Our starting design is a helical minibinder of 74 residues, and it rests two of its helices against arsenate reductase from Pseudomonadota. The gains, losses and ties we will see are all computed estimates, and the structures are likewise modelled rather than measured.

The target sequence is: MSLTIYHNPKCSKSRATLAIIREAGIEPTIVEYLNTPLTVAEIKRLLMESELSPFDAIRKEVDVYQQYIANQTLTDDEIIELIATYPALLNRPFVSGPKGAKLCRPPELVKALL

The binder starts as: NNLQGGTPAERRERYRRARANRRWRQAKLLKRLLEENGLAPLFGDEEDMDDFIQDILDPIDAAIQRAEERADQQ

This is the structural model for those sequences.
Amino acid sequence: MSLTIYHNPKCSKSRATLAIIREAGIEPTIVEYLNTPLTVAEIKRLLMESELSPFDAIRKEVDVYQQYIANQTLTDDEIIELIATYPALLNRPFVSGPKGAKLCRPPELVKALL
Amino acid sequence: NNLQGGTPAERRERYRRARANRRWRQAKLLKRLLEENGLAPLFGDEEDMDDFIQDILDPIDAAIQRAEERADQQ
């Protein structure tokens, strides 16, 4: 089974999700998306497989949201471009695999992908 | 605060933006309160504190969304 976790090691939900995957006996591919930003194509695929709109996948608590999104009418594609430019805008953690993708908040949602 | 006008899709989008903008302000307030009360050291780092703040705000947003849906059905 091939799983990928889009990991922020400073985030407790991301660490807990990774622990659940490993406890199931799976070593996932780890993408530290803050260091290796996702491309627009990768973000589109991730959100489609997660069944999330770009707006529902972003962190509303960060200054990038307030600065670039809160006071503007943006298309889904424009929001995706902002995620590619400012990776910290992406909520976390996403996990993808053969069964689809999920934003694992809470971490236990990853069990559906195992 | 013009939550009643427009098409159903336009109203839902205004509700979504309003919730998101409130969430940004609430997150800043909660972070300030944690810092001013000397509670920031309870968290391993700022991302961990942001995760805690999200745990507080997620159920609040869900409750507000349900209230908005009830109001929009009137």
């Amino acid at each position: 089974m091939s799983l990928t976790i889009y990991h922020n090691p400073k985030c407790s939900k991301s660490r807990a999700t990774l622990a659940i995957i490993r406890e199931a006996g799976i070593e996932p591919t780890i993408v530290e998306y803050l260091n290796t930003p996702l491309t627009v194509a990768e973000i589109k695929r991730l959100l489609m497989e997660s069944e999330l709109s770009p707006f529902d996948a972003i962190r509303k608590e960060v200054d990038v949201y307030q600065q670039y999104i809160a006071n503007q009418t943006l298309t889904d594609d424009e929001i995706i471009e902002l995620i590619a430019t400012y990776p910290a805008l992406l909520n976390r953690p996403f996990v993808s695999g053969p069964k689809g993708a999920k934003l694992c908040r809470p971490p236990e949602l990853v069990k559906a992908l195992l | 605060n013009n939550l009643q006008g427009g098409t159903p899709a336009e109203r839902r989008e205004r509700y979504r933006r309003a919730r998101a903008n409130r969430r940004w302000r609430q997150a800043k307030l909660l972070k300030r309160l944690l810092e001013e009360n000397g509670l920031a050291p309870l968290f391993g780092d700022e991302e961990d504190m942001d995760d805690f703040i999200q745990d507080i705000l997620d159920p609040i947003d869900a409750a507000i969304q349900r209230a908005e849906e009830r109001a929009d059905q009137q």

The binder's first helix lies across target Phe55, Lys60, Glu61, Tyr65 and Gln66, with salt bridges to target Asp56, Glu61 and Asp63. Its third helix is acidic and faces a basic patch on the target, made up of Lys10, Lys13, Arg15, Arg59, Arg92 and Arg105. Every substitution is in the binder, and each mutant is built on the current lead and compared with it.

We begin with p.Trp24Leu and p.Gln54Val, and the predicted outcome is a loss. Binder Trp24 spreads over target Lys60, Glu61, Tyr65 and Gln66, whereas leucine reaches only the last two. Valine at 54 still touches target Glu61 but cannot make glutamine's hydrogen bonds to Glu61 and Arg105. Either could be responsible, and the starting design remains the lead.

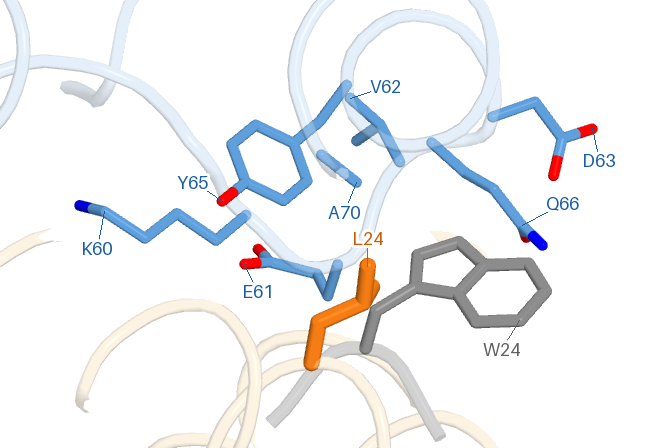
Here is p.Trp24Leu beside target Lys60, Glu61, Tyr65 and Gln66, with the old side chain gray, the new one orange and the target's residues blue. These views use one predicted model apiece and draw its polar contacts as dashes; a bond that most other predictions lack is treated as absent in the text.

Next come p.Ala20Phe and p.Asp48Tyr, and the computed verdict is detrimental. Phenylalanine meets the same target residues as alanine, Phe55, Lys60 and Tyr65, but binder Arg23 loses its salt bridge to target Glu61, perhaps because the ring crowds the helix. Tyrosine at 48 trades bonds with target Ser12 and Arg15 for packing against Lys10. We keep neither.

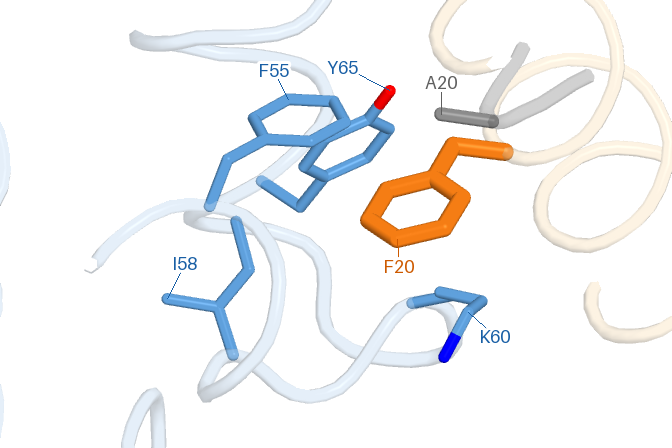
This is p.Ala20Phe with target Phe55, Ile58, Lys60 and Tyr65.

Introducing p.Pro41Ser with p.Asp48Tyr raises the predicted affinity. Binder Tyr48 again leaves target Ser12 and Arg15 for Lys10, whose long aliphatic stem suits an aromatic ring, and binder Asp45 gains a salt bridge to that lysine. Position 41, in the second helix, has no lasting target contact before or after, so contacts cannot tell us its share. Both are carried forward, and Phe20 now looks the likelier liability in the previous mutant.

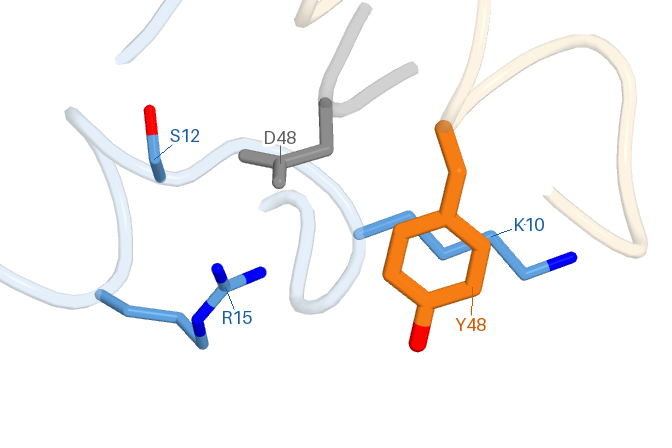
We see p.Asp48Tyr alongside target Lys10, Ser12 and Arg15.

Following p.Arg23Tyr and p.Glu47Trp, predicted affinity turns out far lower. The mutant cannot be placed reliably on the target, so we know only what is removed. Binder Arg23 pairs with target Glu61, while binder Glu47 bridges target Arg59 and Arg92, hydrogen-bonds to Asn8 and lies against Lys10. A bulky, neutral indole seems ill suited to that positive site. The lead stands.

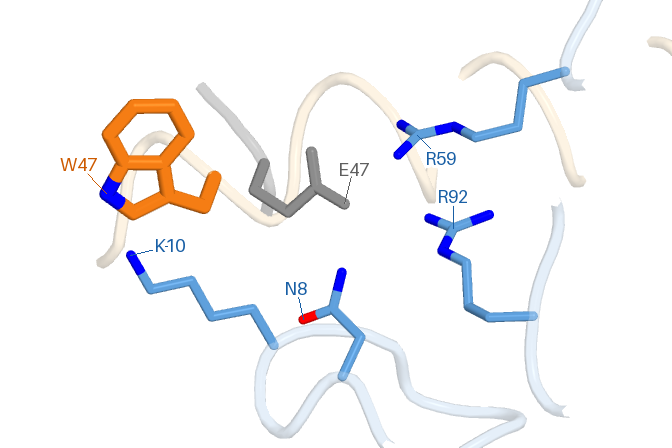
Laid onto the earlier design's pose, p.Glu47Trp appears with target Asn8, Lys10, Arg59 and Arg92.

Set p.Trp24Tyr and p.Asp50Leu against the current lead, and modelled binding is stronger. Tyrosine keeps tryptophan's contacts with target Glu61, Tyr65 and Gln66, adds Lys60 and Val62, and hydrogen-bonds to Asp63. A ring with a polar tip plausibly suits this partly charged surface. Leucine at 50 gives up a salt bridge to target Arg59 and only grazes the surface, though binder Gln54 now bonds to that arginine. Both join the lead.

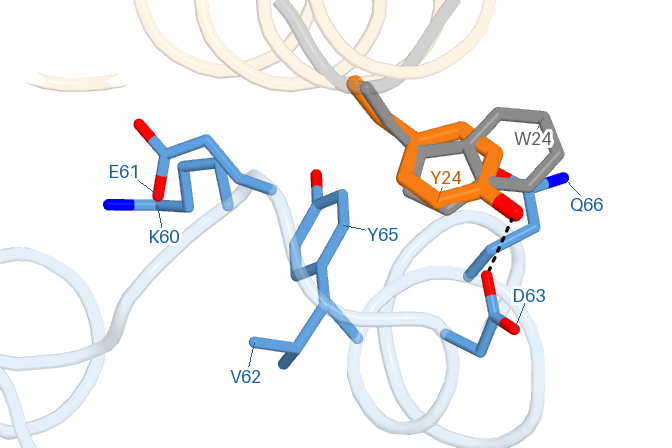
This view shows p.Trp24Tyr and the target stretch from Lys60 to Gln66.

The mutant with p.Arg16Met and p.Glu47Gln loses heavily on predicted affinity. Binder Arg16 bonds to target Ser53, packs against Phe55 and pairs with Asp56; methionine hardly reaches the last two. Glutamine at 47 keeps the contact with target Lys10 but loses Asn8 and both arginine salt bridges. Since it is nearly the shape of glutamate, those contacts probably depend on charge. We discard the pair.

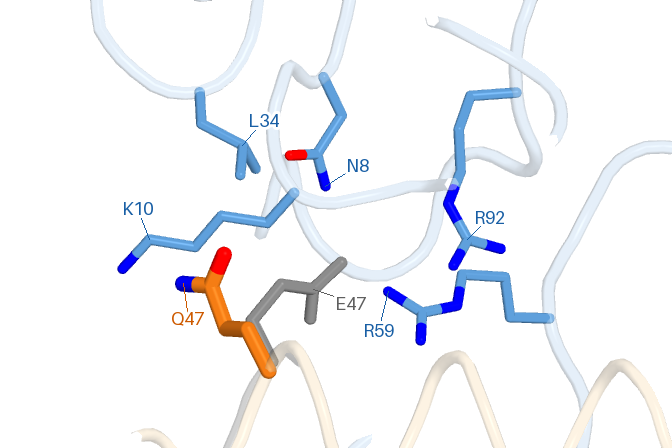
Around p.Glu47Gln are target Asn8, Lys10, Leu34, Arg59 and Arg92.

For p.Asn21Arg with p.Tyr24Ile, the computed outcome is a large loss. Arginine at 21 drops the hydrogen bond to target Tyr65 and merely brushes Asn71. Isoleucine at 24 retains only target Tyr65 and Gln66, just as leucine did, which suggests that a branched aliphatic side chain cannot cover this surface as a ring can. The lead is unchanged.

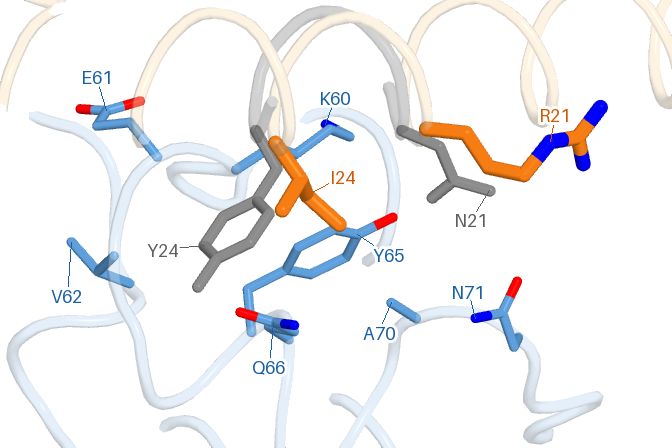
Here p.Asn21Arg and p.Tyr24Ile are drawn with target Lys60, Glu61, Tyr65, Gln66 and Asn71.

Now take p.Arg23Glu and p.Tyr48Phe, where the prediction comes back as detrimental. Phenylalanine lies against target Lys10 as tyrosine does. Glutamate at 23, however, replaces a salt bridge to target Glu61 with two negative charges side by side. That repulsion is the more obvious suspect, and we keep neither substitution.

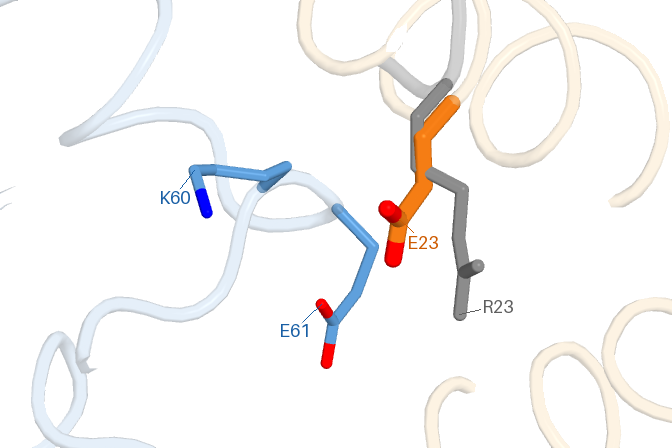
We look at p.Arg23Glu next to target Lys60 and Glu61.

Putting p.Asp45Tyr and p.Tyr48Asp into the binder lowers its predicted affinity. Tyrosine at 45, in the loop before the third helix, still touches target Lys10 but forfeits the salt bridge. Aspartate at 48 returns to target Ser12 and Arg15 and leaves Lys10. The lysine seems better served by an acid at 45 and a ring at 48 than by the reverse, and the lead keeps that arrangement.

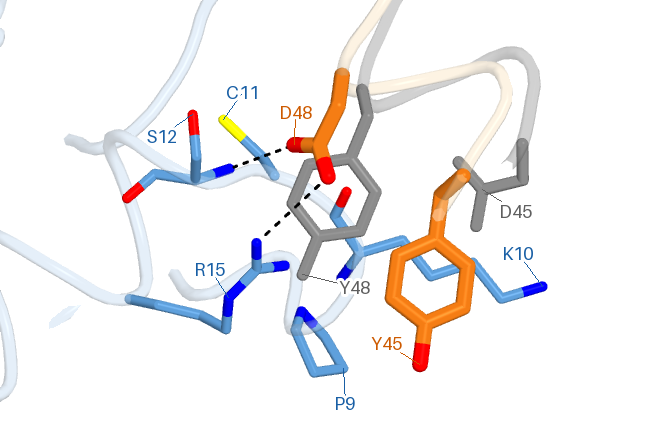
With the old binder laid onto the new pose, p.Asp45Tyr and p.Tyr48Asp are shown near target Lys10, Ser12 and Arg15.

After p.Arg16His and p.Leu50Arg, computed affinity is much lower. Histidine, shorter and mostly uncharged, loses target Ser53 and Asp56 and scarcely meets Phe55. Arginine at 50 brings a positive charge close to target Arg59. One removes an attraction and the other probably adds a repulsion, so we stay with the lead.

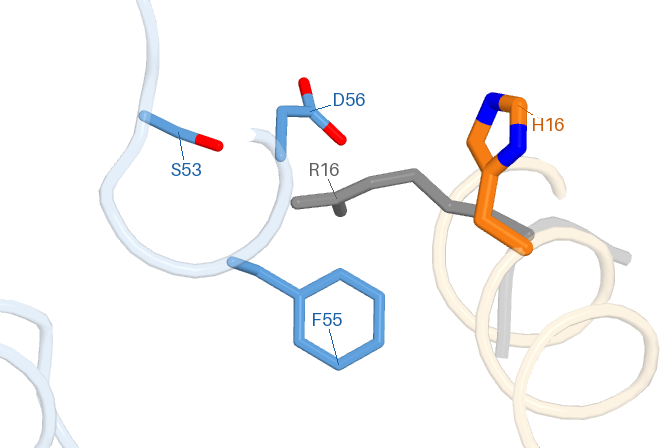
This is p.Arg16His opposite target Ser53, Phe55 and Asp56.

Compared with the current lead, p.Glu47Leu plus p.Leu50Lys is predicted to be far weaker. No dependable pose emerges, so new contacts are unknown. Leucine cannot supply the salt bridges from binder Glu47 to target Arg59 and Arg92, and lysine would add positive charge near Arg59. Both shifts presumably work against this basic patch, and neither is retained.

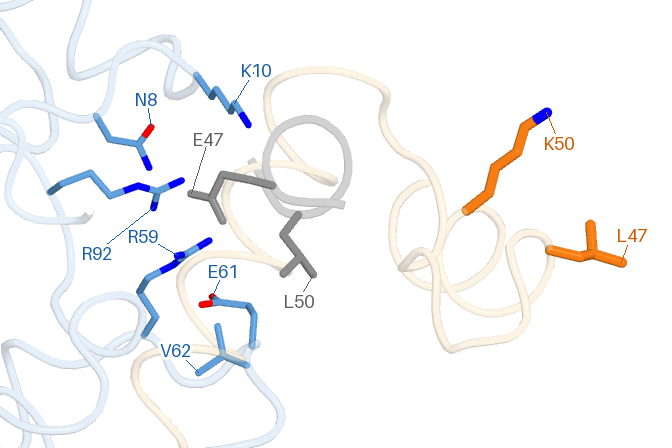
Placed on the earlier design's pose, p.Glu47Leu and p.Leu50Lys appear among target Asn8, Lys10, Arg59, Glu61 and Arg92.

Against the current lead, the mutant carrying p.Asn21Ile and p.Asp51Phe loses by a wide margin on modelled affinity. Again the pose is uncertain. Binder Asp51 sits against target Cys11, bonds to both the backbone and side chain of Ser12, and pairs with Arg92. Phenylalanine can make none of those polar bonds, nor can isoleucine replace the bond from binder Asn21 to target Tyr65. The lead holds.

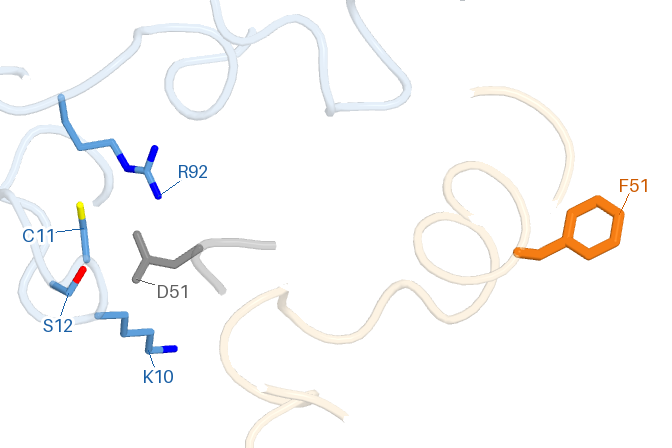
On the earlier design's pose, p.Asp51Phe is shown with target Lys10, Cys11, Ser12 and Arg92.

The predicted binding outcome for p.Glu13Arg with p.Arg23Tyr is a gain. Tyrosine gives up the salt bridge to target Glu61 but lies across both Lys60 and Glu61, so packing on their stems apparently suffices. Binder position 13 makes no persistent target contact either way, and we cannot divide the credit. Elsewhere, binder Asn21 gains a bond to the backbone of target Ala70. Both substitutions enter the lead, and tolerance of Tyr23 points to Trp47 as the problem in their earlier pairing.

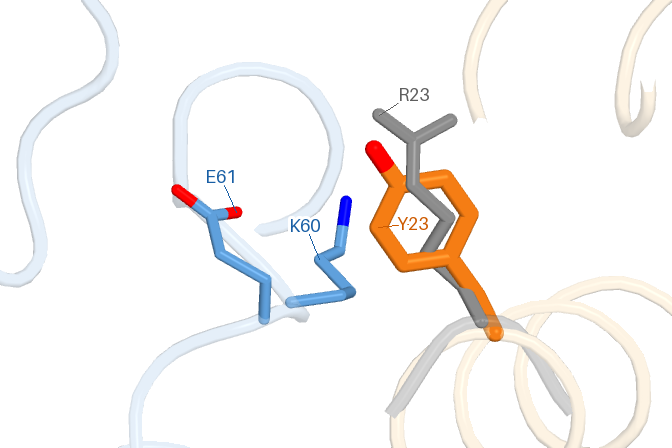
Here we have p.Arg23Tyr with target Lys60 and Glu61.

For p.Ala20Ser and p.Leu50Ile, the modelled verdict is strongly detrimental. Serine keeps target Phe55 and Lys60 but loses Tyr65, while isoleucine touches target Glu61 as leucine now does. A hydroxyl may be awkward among those rings, and isoleucine favors a helix less than leucine, but the contacts do not explain so large a drop. We drop both.

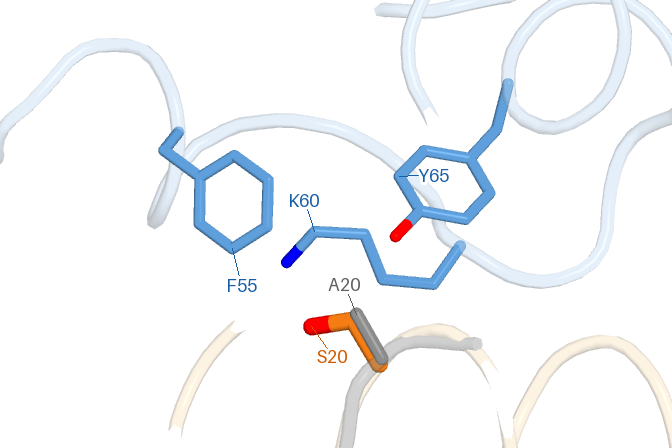
This view places p.Ala20Ser among target Phe55, Lys60 and Tyr65.

Introducing p.Arg17Ala and p.Lys28Gln keeps predicted affinity about where it is. Alanine loses arginine's hydrogen bonds to the backbone of target Ile69, Ala70 and Gln72, and glutamine loses the salt bridge to target Asp63. Both now only skim the target. Those bonds may be exposed enough for water to replace them cheaply. The lead stays as it is.

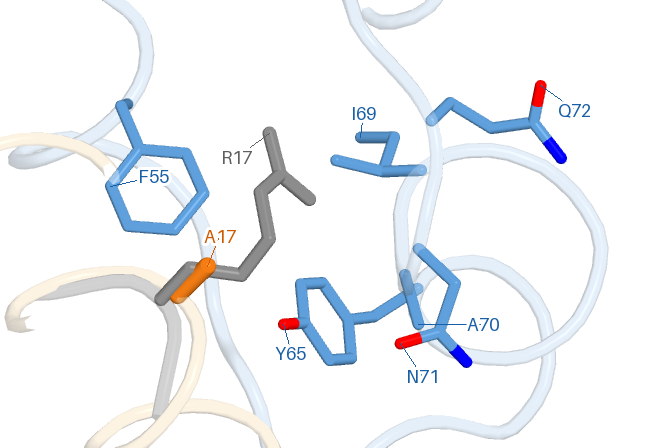
We see p.Arg17Ala with target Phe55, Tyr65 and the stretch from Ile69 to Gln72.

With p.Ala20Gly and p.Gln54Asn, computed affinity turns out essentially unchanged. Glycine makes only glancing contact with target Lys60 and Tyr65, so lost packing alone is unlikely to explain the serine mutant. Asparagine at 54 gives up glutamine's bonds to target Asn91 and Arg105, but keeps Arg92 and adds a bond to Glu61. The shorter amide appears workable, though neither substitution is adopted.

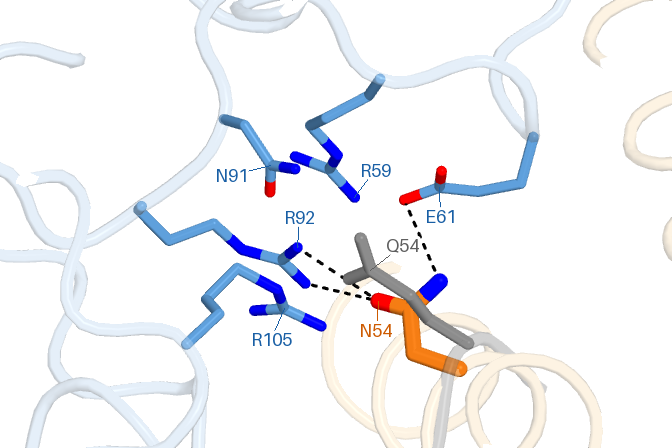
Surrounding p.Gln54Asn are target Arg59, Glu61, Asn91, Arg92 and Arg105.

Set p.Asn21Phe and p.Tyr23Gln beside the current lead, and predicted binding is much weaker. Phenylalanine loses asparagine's bonds to target Tyr65 and the Ala70 backbone and finds no stable contact in exchange. Glutamine at 23 keeps target Lys60 but not Glu61. Both retreat from the target, and neither is kept.

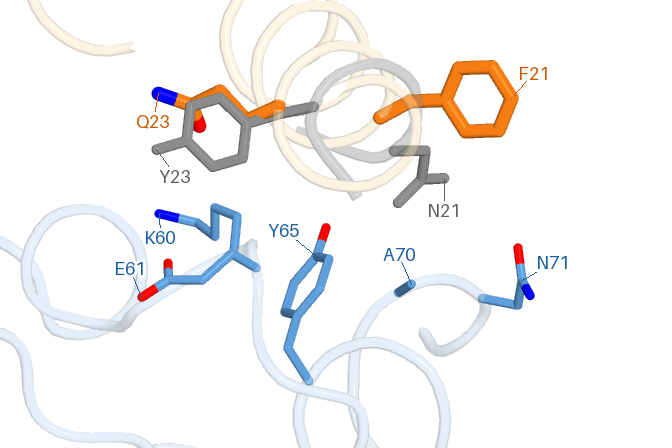
Here p.Asn21Phe and p.Tyr23Gln are shown with target Lys60, Glu61, Tyr65, Ala70 and Asn71.

The best design overall therefore carries p.Glu13Arg, p.Arg23Tyr, p.Trp24Tyr, p.Pro41Ser, p.Asp48Tyr and p.Asp50Leu. It is predicted to bind far better than the starting design, with a confidently modelled interface.

Its sequence is: NNLQGGTPAERRRRYRRARANRYYRQAKLLKRLLEENGLASLFGDEEYMLDFIQDILDPIDAAIQRAEERADQQ

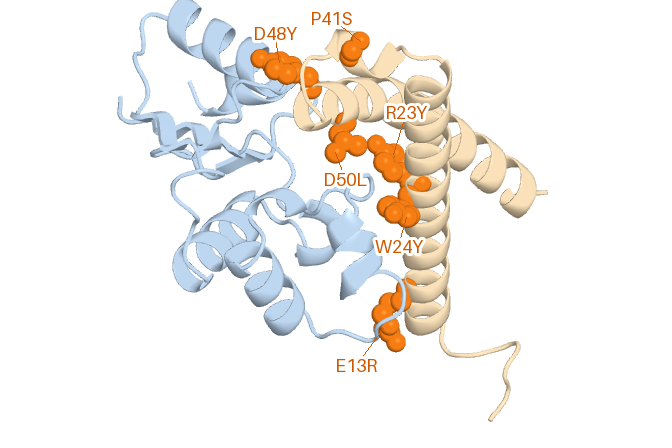
The whole final complex has the target in pale blue, the binder in pale orange and the side chains that differ from the start as orange spheres.

So what does this target want? Because the substitutions come in pairs, our answer is an inference. On the binder's first helix, the predictions favor Arg16 against target Phe55 and Asp56, alanine or glycine at 20, and Asn21 bonding to target Tyr65. They favor tyrosines at 23 and 24, covering the target from Lys60 to Gln66, while the bonds made by binder Arg17 and Lys28 look dispensable.

On the third helix and the loop before it, the predictions favor acids at 47 and 51 for the target's arginines and Ser12, Asp45 and Tyr48 for target Lys10, leucine at 50 and an amide at 54. They argue against replacing binder Arg16, Asn21, Glu47 or Asp51, and against phenylalanine or serine at 20 and branched aliphatic side chains at 24. They also disfavor like charges face to face, whether an acid at 23 beside target Glu61 or a base at 50 beside target Arg59.